# Antibody Fv variants against a Flavobacteriales plasmid stabilization system protein

The surface covered by the binder ran from the target's helices, across a set of loops, and onto its strands. It mixed aromatic and aliphatic side chains with polar groups and exposed backbone. The target was a plasmid stabilization system protein from Flavobacteriales, possibly a single domain of it, and the binder was an antibody Fv. All structures and outcomes described here came from computational predictions, and none was measured in an experiment.

Target sequence: MSYNVVYHTQVKNDVLRAKGWYKTKQSGLEKHFSAAVTDTIKALISNPFLFEVKYKTVRTAYTAVFPYAVHYHVNEETKTITVLGVFHTALSPENWLKRQ

Starting binder: VH: EVQLVESGGGLVQPGGSLKLSCAASGFTFSNFWMNWVRQAPGKGLEWVARILTKSASYDTYYADSVKDRFTISRDDSKNTAYLQMNNLKTEDTAVYYCARDMVPNARNFDYWGQGTLVTVSS VL: QTVVTQEPSLTVSPGGTVTLTCGSSTGIDGFIPGENWVQQKPGQAPRGLIGSTSIRVSGTPARFSGSLLGGKAALTLSGVQPEDEAEYYCLLVYVSGMVFGGGTKLTVL

In silico complex, binder last:
């Protein structure tokens, strides 16, 4: 049984900001970053409970290699995954909490 | 249950070839970067090769010690990774592990196979 | 050519605290490459313990913690148990590959 996925309006900007930074470090690295995020989202869709709850009802799914996490929550009644953001793992919690 | 099972090891003469396989089960294989890591008898771990996912164009990377002799590949339809080893040398003697990349905080954390022994000897 | 350096061996009493360190010839910054820790018990395949410098892999006991300490990665075991006797590898993970340290053999006496 698959879940519907919806994204907070700022998720695209989260990804673009990180890609921009990685491109300044090495050309091509931004493509590997976006691929890692894509694969992380595929993994959490395949098993929404694979990753632990971090705060309140929000789970964090870490990407391979890159120090970023996909923040999401799961509504089991509607079978809906809401992706709240893609944040650097060292980022202040204040930035996460605004996305609810 | 997550499993990675290596096979294809054995005894081979220097200059010979072997192809290793890593059969995966218990997870969505196509979503994960895969590695080969080897351990010579009595020695530490040495990374050998890595293959990324379709999202990353199946990009491959190799340790300098095996570049141009070894080829990593994957078949997502068979949940299997491969390591083709050509022009084998005695220093390639090791247990070869396949490993899924570590993803911190996943309930099914990264997993290593039990290894397959490759012996390169005259 | 990055070289990752670890203590060859350390000894700790049960219940004690020990810190393993991981130095890099090219430095450690915690962004890229990532610092990971892997445990290997005799006769067994390795298993992951810590990723991204400080994040415990699911199933890693809370007595294991990862950090950066004076430009090195560090693995601290607090309240060491006899089953923690193992070899511990630090590794730096890049998109283009991995670099393992030589491993630290931890003896619990």
């Amino acid at each position: 049984m698959s879940y519907n996925v919806v994204y907070h309006t700022q998720v695209k900007n989260d990804v673009l900001r990180a890609k921009g930074w990685y491109k300044t470090k090495q050309s091509g690295l931004e493509k590997h970053f976006s691929a890692a995020v894509t694969d992380t989202i595929k993994a959490l869709i395949s098993n929404p409970f694979l990753f632990e709850v971090k705060y309140k009802t929000v789970r964090t799914a870490y990407t391979a290699v890159f120090p970023y996490a996909v923040h999401y929550h799961v509504n089991e009644e509607t079978k809906t995954i809401t992706v709240l953001g893609v944040f650097h793992t060292a980022l202040s919690p204040e930035n996460w909490l605004k996305r609810q | 249950e997550v499993q990675l099972v290596e096979s294809g090891g054995g005894l081979v003469q220097p200059g010979g070839s072997l192809k290793l396989s890593c059969a995966a089960s218990g997870f969505t294989f196509s979503n994960f970067w895969m590695n080969w890591v080897r351990q010579a008898p009595g020695k530490g771990l040495e990374w050998v090769a890595r293959i990324l996912t379709k999202s990353a164009s199946y990009d491959t990377y190799y340790a300098d010690s095996v570049k141009d002799r070894f080829t990593i590949s994957r078949d997502d339809s068979k949940n299997t990774a491969y390591l083709q080893m050509n022009n084998l040398k005695t220093e390639d003697t090791a247990v070869y592990y396949c490993a899924r990349d570590m993803v911190p905080n996943a309930r099914n954390f990264d997993y290593w196979g039990q290894g397959t022994l490759v012996t390169v000897s005259s | 050519q990055t070289v990752v350096t670890q203590e060859p061996s350390l000894t700790v009493s049960p219940g004690g605290t020990v810190t393993l360190t991981c130095g890099s010839s090219t430095g450690i910054d915690g962004f890229i490459p990532g610092e990971n820790w892997v445990q290997q018990k005799p006769g067994q395949a390795p298993r992951g313990l810590i990723g991204s410098t400080s994040i415990r892999v699911s199933g890693t006991p809370a007595r294991f913690s990862g950090s950066l300490l004076g430009g090195k990665a560090a693995l601290t075991l607090s309240g060491v148990q006899p089953e923690d006797e193992a070899e511990y590898y630090c590794l730096l993970v890049y998109v283009s590959g991995m670099v393992f340290g030589g491993g630290t053999k931890l003896t619990v006496l």

The prefixes H: and L: mark the binder's heavy and light chains, and residues without a prefix belong to the target. Numbering is sequential along each chain rather than following an antibody scheme. Each round mutated the best design so far, called the incumbent, and was compared with it.

## Round 1: H:Ser55→Gly

With H:Ser55→Gly, the binder was predicted to hold the target far less firmly, and the starting design stayed the incumbent. In CDR-H2, the serine had rested against Ala35 and hydrogen-bonded to Asp39 on a target helix. The glycine variant could not be placed reliably. Losing the hydroxyl probably removed a partner for the carboxylate, and glycine may also have loosened the loop.

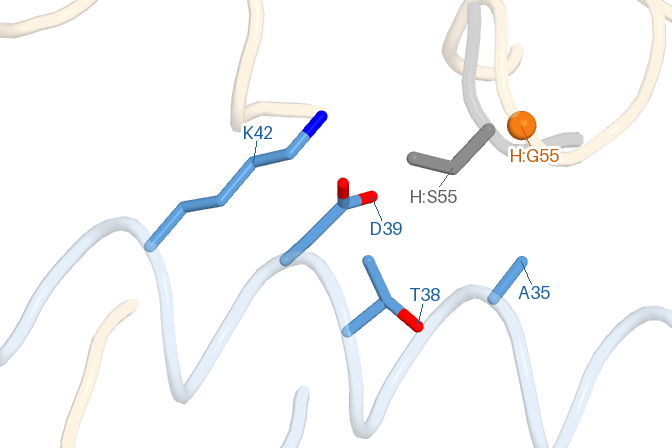
H:Ser55→Gly is laid onto the earlier pose near Ala35, Thr38, Asp39 and Lys42, with the old side chain in gray, the new residue in orange and target residues in blue. Throughout, dashed lines are the polar contacts of just the one model drawn; the discussion ignores those that don't recur across predictions.

## Round 2: L:Phe31→Asn

Adding L:Phe31→Asn was expected to make binding tighter, and the mutation was kept. The CDR-L1 phenylalanine had leaned on His88. Asparagine hydrogen-bonded to that histidine and lay against Trp21, although H:Leu52 lost its contact with His32. An amide can both donate and accept hydrogen bonds, which may have suited the imidazole better than a nonpolar ring did.

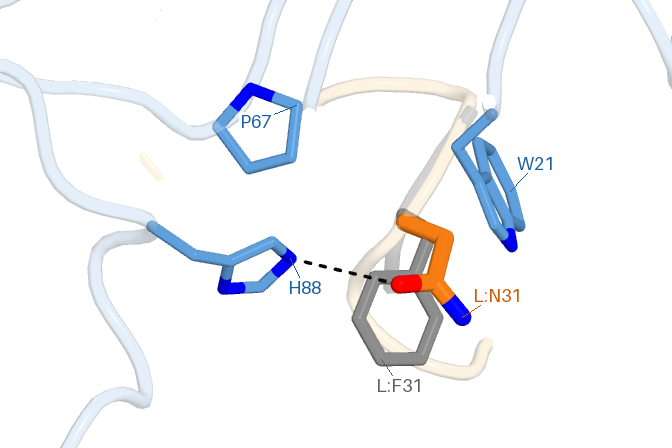
L:Phe31→Asn is shown with target Trp21, Pro67 and His88.

## Round 3: H:Arg107→Gly

As for H:Arg107→Gly, the modelled binder ended up binding far worse, and the mutation was dropped. This CDR-H3 arginine had touched Leu50 and formed a backbone-to-backbone hydrogen bond with it, while sitting near the like-charged Arg59. Glycine removed the charge but gave no dependable complex. Its flexibility may have made the backbone pairing harder to maintain.

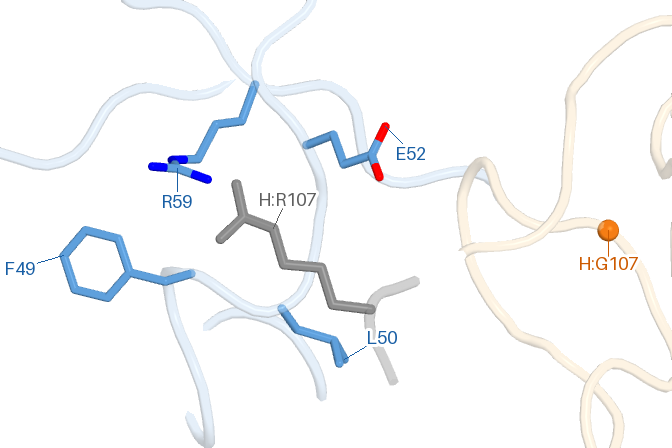
H:Arg107→Gly is laid onto the earlier pose beside target Phe49, Leu50, Glu52 and Arg59.

## Round 4: H:Ala106→Pro

Following H:Ala106→Pro, predicted affinity decreased relative to the incumbent, which was retained. The CDR-H3 alanine had sat against Phe51, whereas proline met Glu52. L:Val93 gained contact with Val65, but H:Trp33 left Ala64 and H:Arg107 lost its backbone bond to Leu50. In this background, the constrained proline may have pulled the neighboring backbone out of position.

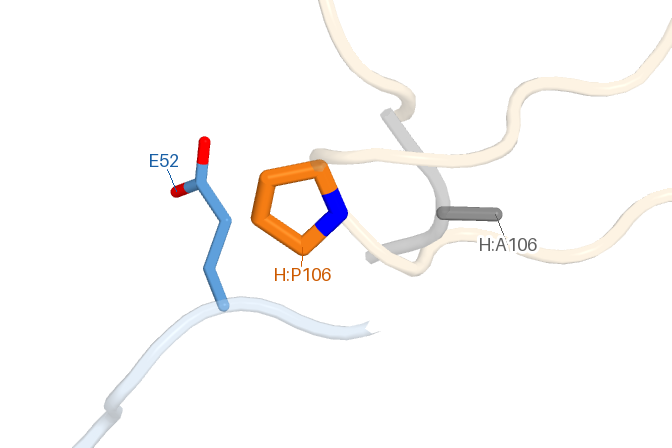
H:Ala106→Pro is shown near target Glu52, with the old binder laid onto the new pose.

## Round 5: H:Asn31→Tyr

For the H:Asn31→Tyr variant, binding was expected to be stronger than the incumbent's, and it took over. Both residues lay against Lys42 and Ala43 from CDR-H1, so a change of partners did not explain the gain. The broader ring may have covered the lysine's hydrocarbon stem and the alanine's methyl more fully.

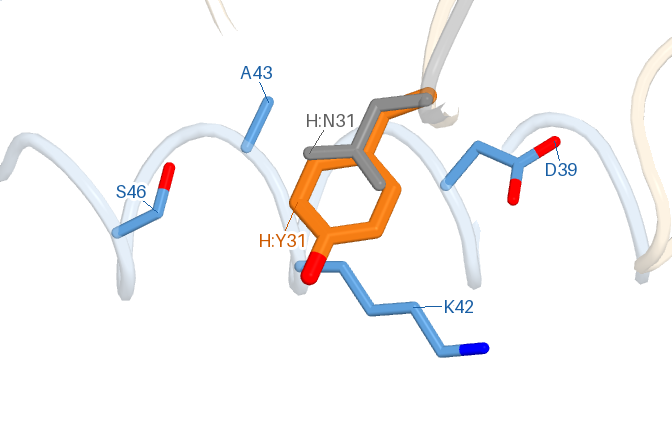
H:Asn31→Tyr is shown with target Asp39, Lys42, Ala43 and Ser46.

## Round 6: H:Asn105→Trp

With H:Asn105→Trp, the modelled binder held the target much less firmly, so asparagine stayed. From CDR-H3, it had paired backbones with Glu52, hydrogen-bonded to both the backbone and side chain of Thr60, and touched Tyr62. Tryptophan contacted Ala43, Phe51 and Tyr62 but made none of those bonds. H:Val103 also lost Tyr62, and H:Ala106 lost Leu50 and Phe51. The bulky indole appeared to sacrifice a polar network and disturb its neighbors.

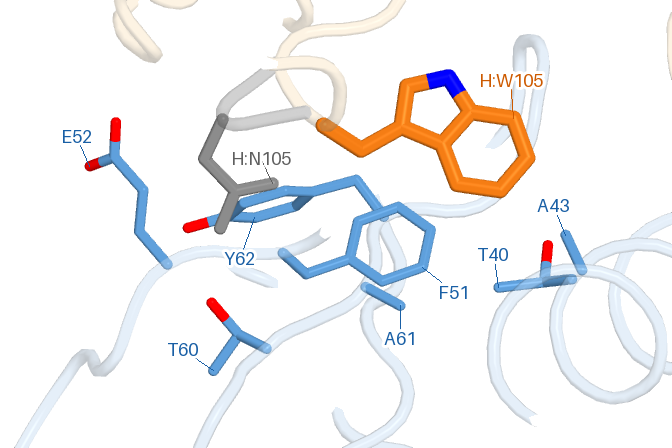
H:Asn105→Trp is shown among target residues including Ala43, Phe51, Glu52, Thr60 and Tyr62.

## Round 7: L:Gly34→Thr

Adding L:Gly34→Thr was predicted to tighten binding, and it was carried forward. The CDR-L1 glycine had only grazed Val65. Threonine hydrogen-bonded to the Val65 backbone and rested on Pro67. With both a hydroxyl and a methyl, it seemed well matched to a loop offering exposed backbone beside a nonpolar ring.

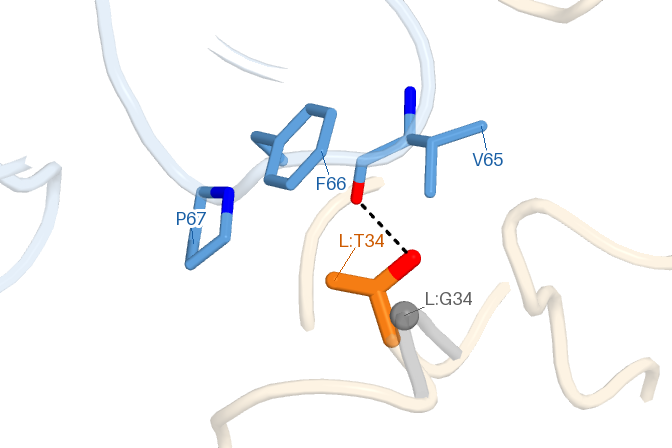
L:Gly34→Thr is shown with target Val65, Phe66 and Pro67.

## Round 8: L:Val93→Asn

As for L:Val93→Asn, predicted binding ended up far worse, and the incumbent stood. The CDR-L3 valine had made nonpolar contact with Val65, and the variant had no trustworthy placement. An amide may have been costly to bury there, at least with the rest of the binder unchanged.

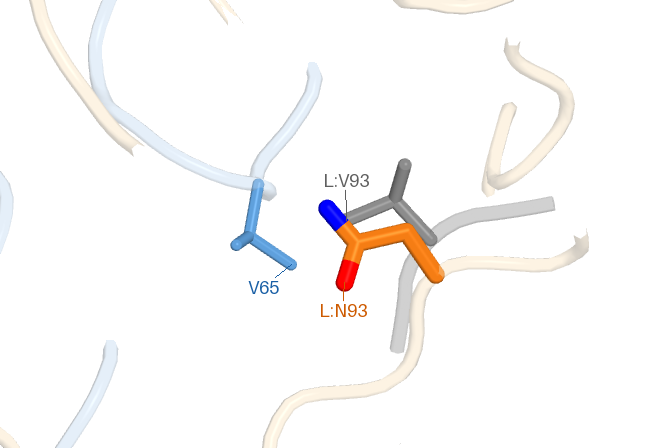
L:Val93→Asn is shown with target Val65.

## Round 9: H:Ser55→Tyr

Following H:Ser55→Tyr, computed affinity fell sharply against the incumbent's, and serine was retained. Serine had still been touching Ala35 and bonding to Asp39, while tyrosine's contacts could not be reliably assigned. Tyrosine also has a hydroxyl, but its ring probably carried that group too far out for such a close approach to the helix.

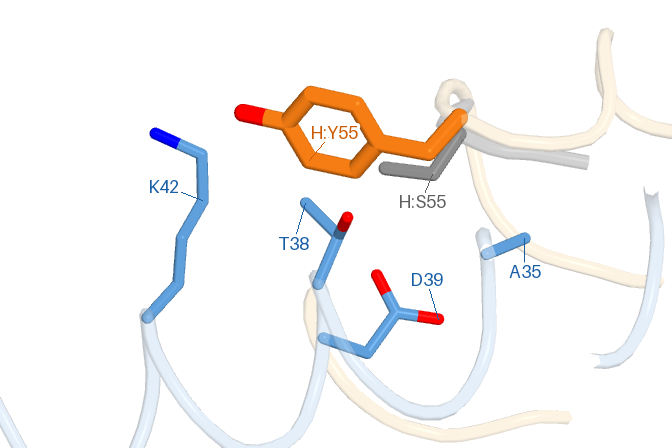
H:Ser55→Tyr is shown with target Ala35, Thr38, Asp39 and Lys42.

## Round 10: H:Thr28→Pro, H:Ala106→Leu and L:Val93→Asn

For the variant combining H:Thr28→Pro, H:Ala106→Leu and L:Val93→Asn, binding was expected to be stronger than the incumbent's, and all three were kept. In CDR-H1, threonine had only brushed Ser46, whereas proline settled against Ala43 and Leu50. The CDR-H3 leucine kept alanine's contact with Phe51 and reached Leu50 too. L:Asn93 made only faint contact with Val65, where valine had packed, and H:Tyr31 gained contact with Asp39.

Added nonpolar contact around Leu50 may have outweighed a cost at L:93, but no single mutation could be credited. The contacts did not establish why an asparagine so damaging alone was tolerated here.

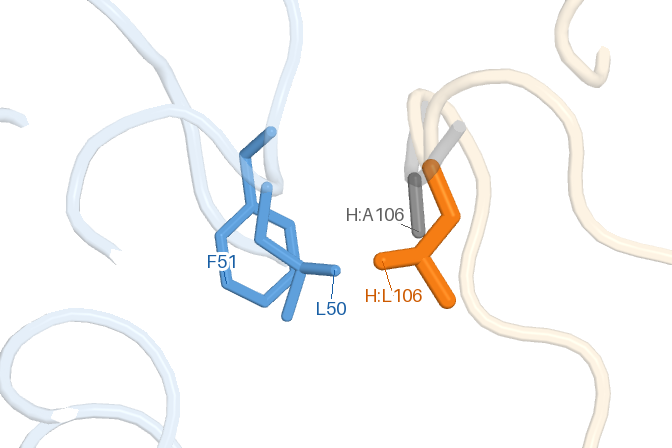
H:Ala106→Leu is shown with target Leu50 and Phe51.

## Round 11: H:Arg50→Tyr, H:Leu106→Phe and L:Tyr94→Phe

With H:Arg50→Tyr, H:Leu106→Phe and L:Tyr94→Phe, the binder was predicted to hold the target far less firmly, and none was kept. H:Arg50 in CDR-H2 and L:Tyr94 in CDR-L3 had only skimmed Val65, while H:Leu106 had covered Leu50 and Phe51. No reliable complex emerged, so the contacts could not show which mutation did the harm.

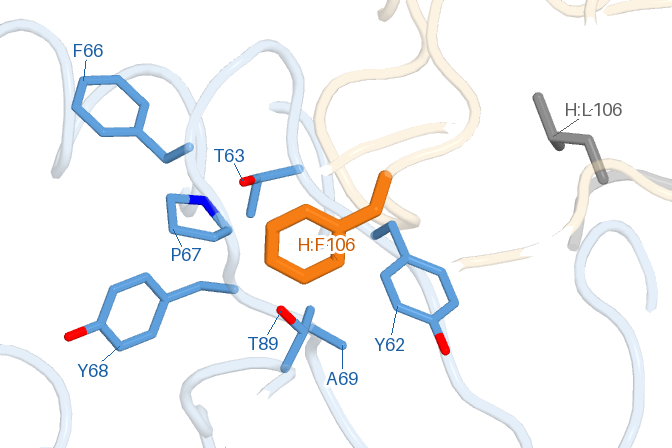
H:Leu106→Phe is laid onto the earlier pose, with target residues including Tyr62, Thr63, Phe66 and Pro67.

## Round 12: H:Trp33→Arg, H:Val103→Met and L:Asn31→Ile

Adding H:Trp33→Arg, H:Val103→Met and L:Asn31→Ile was expected to make binding much weaker, and the set was discarded. The CDR-H1 tryptophan had covered Ala64 and Val65, and the CDR-H3 valine had met Tyr62. L:Asn31 had touched Trp21 while hydrogen-bonding to Tyr22 and His88. The variant's position on the target was uncertain. A charge on a nonpolar patch, a longer side chain by Tyr62 and the lost amide could each have contributed.

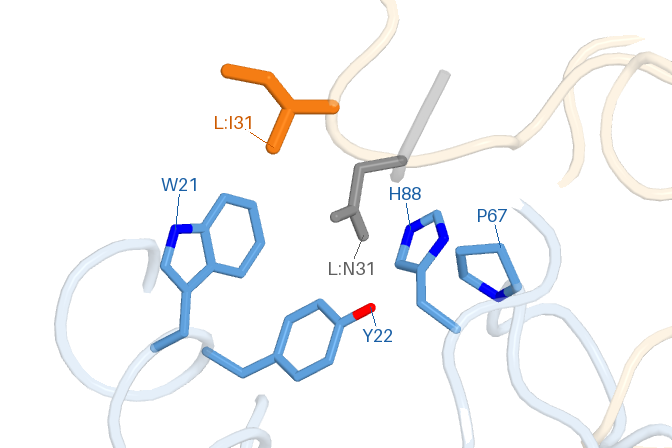
L:Asn31→Ile is laid onto the earlier pose beside target Trp21, Tyr22, Pro67 and His88.

## Round 13: H:Leu106→Pro

As for H:Leu106→Pro, the modelled binder ended up binding about as well as before, and leucine stayed. Its packing against Leu50 and Phe51 gave way to light contact with those residues and Glu52. L:Thr34 gained packing against Val65, and H:Asn105 lost a hydrogen bond to the Glu52 backbone. Unlike in round 4, H:Arg107 kept its backbone bond to Leu50, which may explain why proline was tolerated this time.

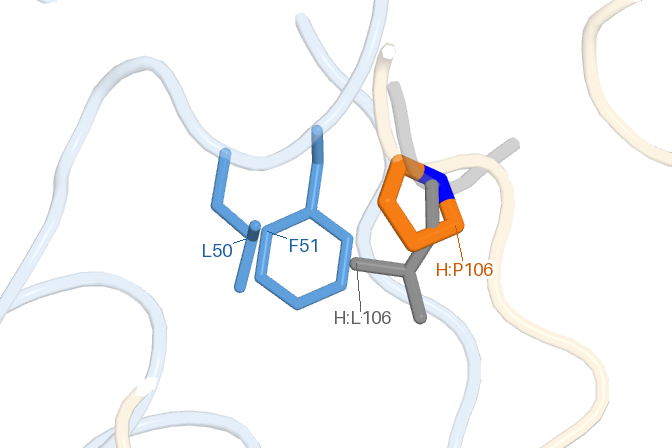
H:Leu106→Pro is shown with target Leu50 and Phe51.

## Round 14: H:Ser55→Asp

Following H:Ser55→Asp, predicted affinity dropped far below the incumbent's, and the mutation was rejected. Serine had contacted Ala35 and bonded to Asp39, but the variant had no convincing bound arrangement. Aspartate probably replaced a hydrogen-bond donor with a charge that repelled Asp39. Together with glycine and tyrosine, this suggested a need for a small, neutral donor.

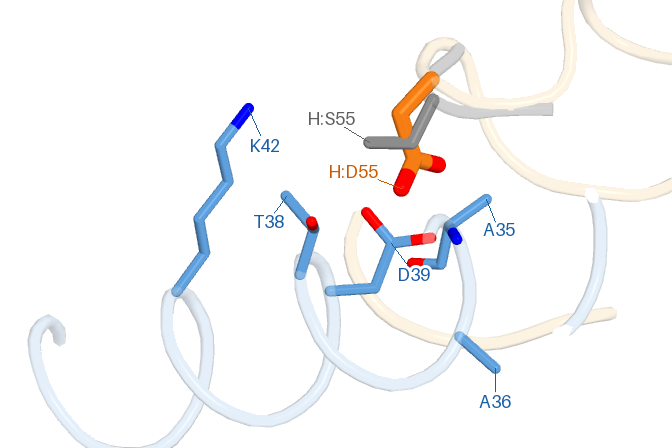
H:Ser55→Asp is laid onto the earlier pose near target Ala35, Ala36, Thr38, Asp39 and Lys42.

## Round 15: H:Tyr31→Val, H:Arg50→Leu and L:Ser58→Asn

For the variant with H:Tyr31→Val, H:Arg50→Leu and L:Ser58→Asn, binding was expected to be far weaker than the incumbent's, and none was carried forward. Valine kept tyrosine's partners, Asp39, Lys42 and Ala43. H:Leu50 lacked arginine's slight touch on Val65, and L:Asn58 in CDR-L2 lacked serine's hydrogen bond to Glu52, leaving neither in stable contact with the target.

H:Leu52 gained contact with His32 and H:Ser55 bonded to Lys42, but H:Pro28 left Ala43 and H:Asn105 lost its bonding to the Glu52 backbone. The losses around Glu52 were a plausible cause, although the mutations were not tested separately.

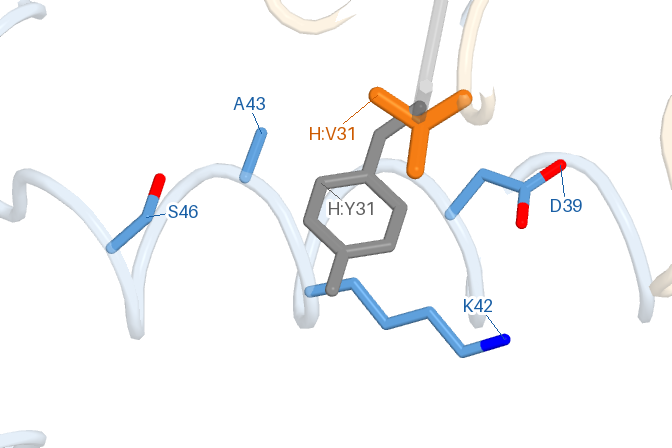
H:Tyr31→Val is shown with target Asp39, Lys42, Ala43 and Ser46.

## Round 16: H:Val103→Tyr

With H:Val103→Tyr, the binder was computed to hold the target much less firmly, and valine remained. It had sat against Tyr62 from CDR-H3, whereas the variant could not be positioned with confidence. The space beside Tyr62 was probably too tight for another aromatic ring.

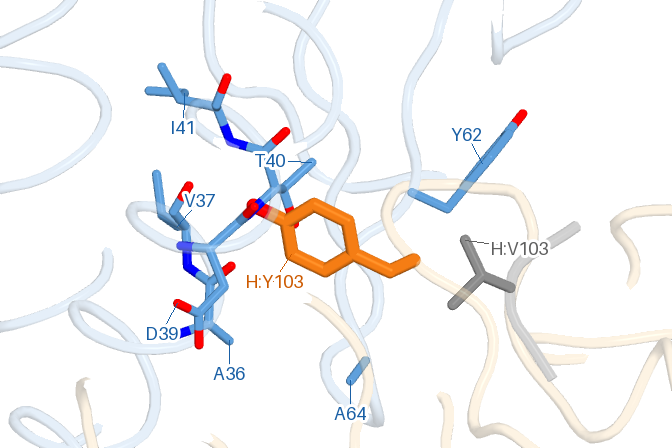
H:Val103→Tyr is laid onto the earlier pose among target residues including Ala36, Asp39, Thr40, Tyr62 and Ala64.

## Round 17: H:Arg107→Tyr

Adding H:Arg107→Tyr was predicted to make little difference to binding, and the incumbent was unchanged. Tyrosine kept the backbone bond to Leu50 and the contact with Glu52, giving up both the packing against Leu50 and the positive charge near Arg59. L:Thr34 gained packing against Val65 and Phe66, while H:Asn105 lost its bond to the Thr60 backbone. Set beside the glycine result, this suggested that a well-supported backbone mattered more here than charge.

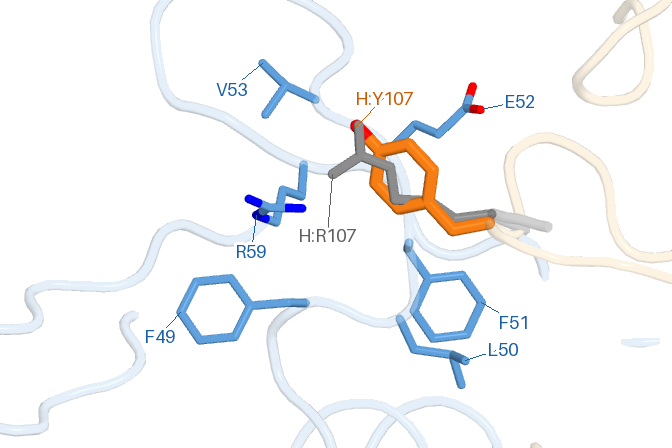
H:Arg107→Tyr is shown with target residues including Leu50, Phe51, Glu52 and Arg59.

## Round 18: L:Val95→Leu

As for L:Val95→Leu, the binder ended up with far worse predicted binding, and valine was retained. From CDR-L3, valine had fitted among Leu29, His32 and Phe66. Leucine still met Leu29 and His32 but lost Phe66. Both side chains are hydrophobic, so the site seemed to select for valine's shorter, beta-branched shape.

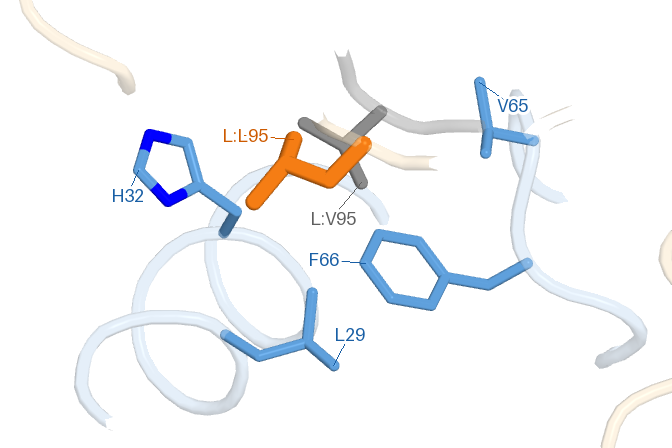
L:Val95→Leu is shown with target Leu29, His32, Val65 and Phe66.

## The best design

The round 10 design ranked best overall, with far stronger predicted binding than the start and a confidently modelled interface. It carried H:Thr28→Pro, H:Asn31→Tyr, H:Ala106→Leu, L:Phe31→Asn, L:Gly34→Thr and L:Val93→Asn.

Final binder: VH: EVQLVESGGGLVQPGGSLKLSCAASGFPFSYFWMNWVRQAPGKGLEWVARILTKSASYDTYYADSVKDRFTISRDDSKNTAYLQMNNLKTEDTAVYYCARDMVPNLRNFDYWGQGTLVTVSS VL: QTVVTQEPSLTVSPGGTVTLTCGSSTGIDGNIPTENWVQQKPGQAPRGLIGSTSIRVSGTPARFSGSLLGGKAALTLSGVQPEDEAEYYCLLNYVSGMVFGGGTKLTVL

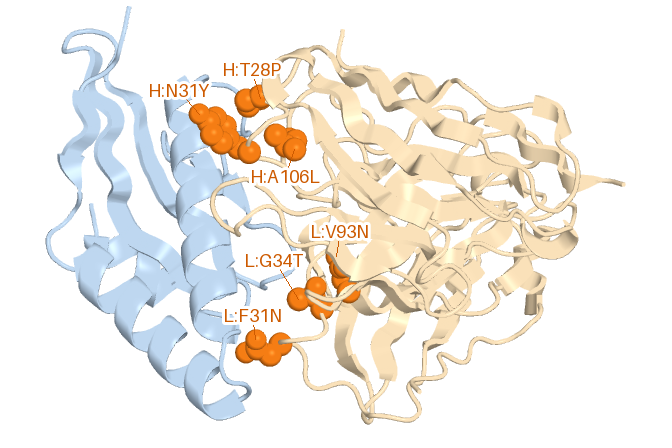
The whole final complex is shown with the target in pale blue, the binder in pale orange and side chains that differ from the start as orange spheres.

## What the target wanted from a binder

Along the target helix bearing Asp39, the predictions favored a small hydrogen-bond donor, serine, at H:55, and a broad tyrosine at H:31 over Lys42 and Ala43. In CDR-H3, they favored a compact valine at H:103 against Tyr62, asparagine at H:105 bonding to Glu52 and Thr60, and arginine or tyrosine at H:107 with its backbone paired to Leu50. Nonpolar H:Pro28 and H:Leu106 were favored only as part of a combination, and that leucine was replaceable by proline.

On the light chain, the predictions favored an amide at L:31 for Tyr22 and His88, threonine at L:34 for the Val65 backbone and Pro67, and valine at L:95 among Leu29, His32 and Phe66.

They disfavored glycine at H:55 or H:107, an acid facing Asp39, large rings at H:55, H:103 or H:105, and even the modest extra length of leucine at L:95. Proline at H:106 and asparagine at L:93 fared differently in different backgrounds, so neither could be judged apart from the rest of the binder.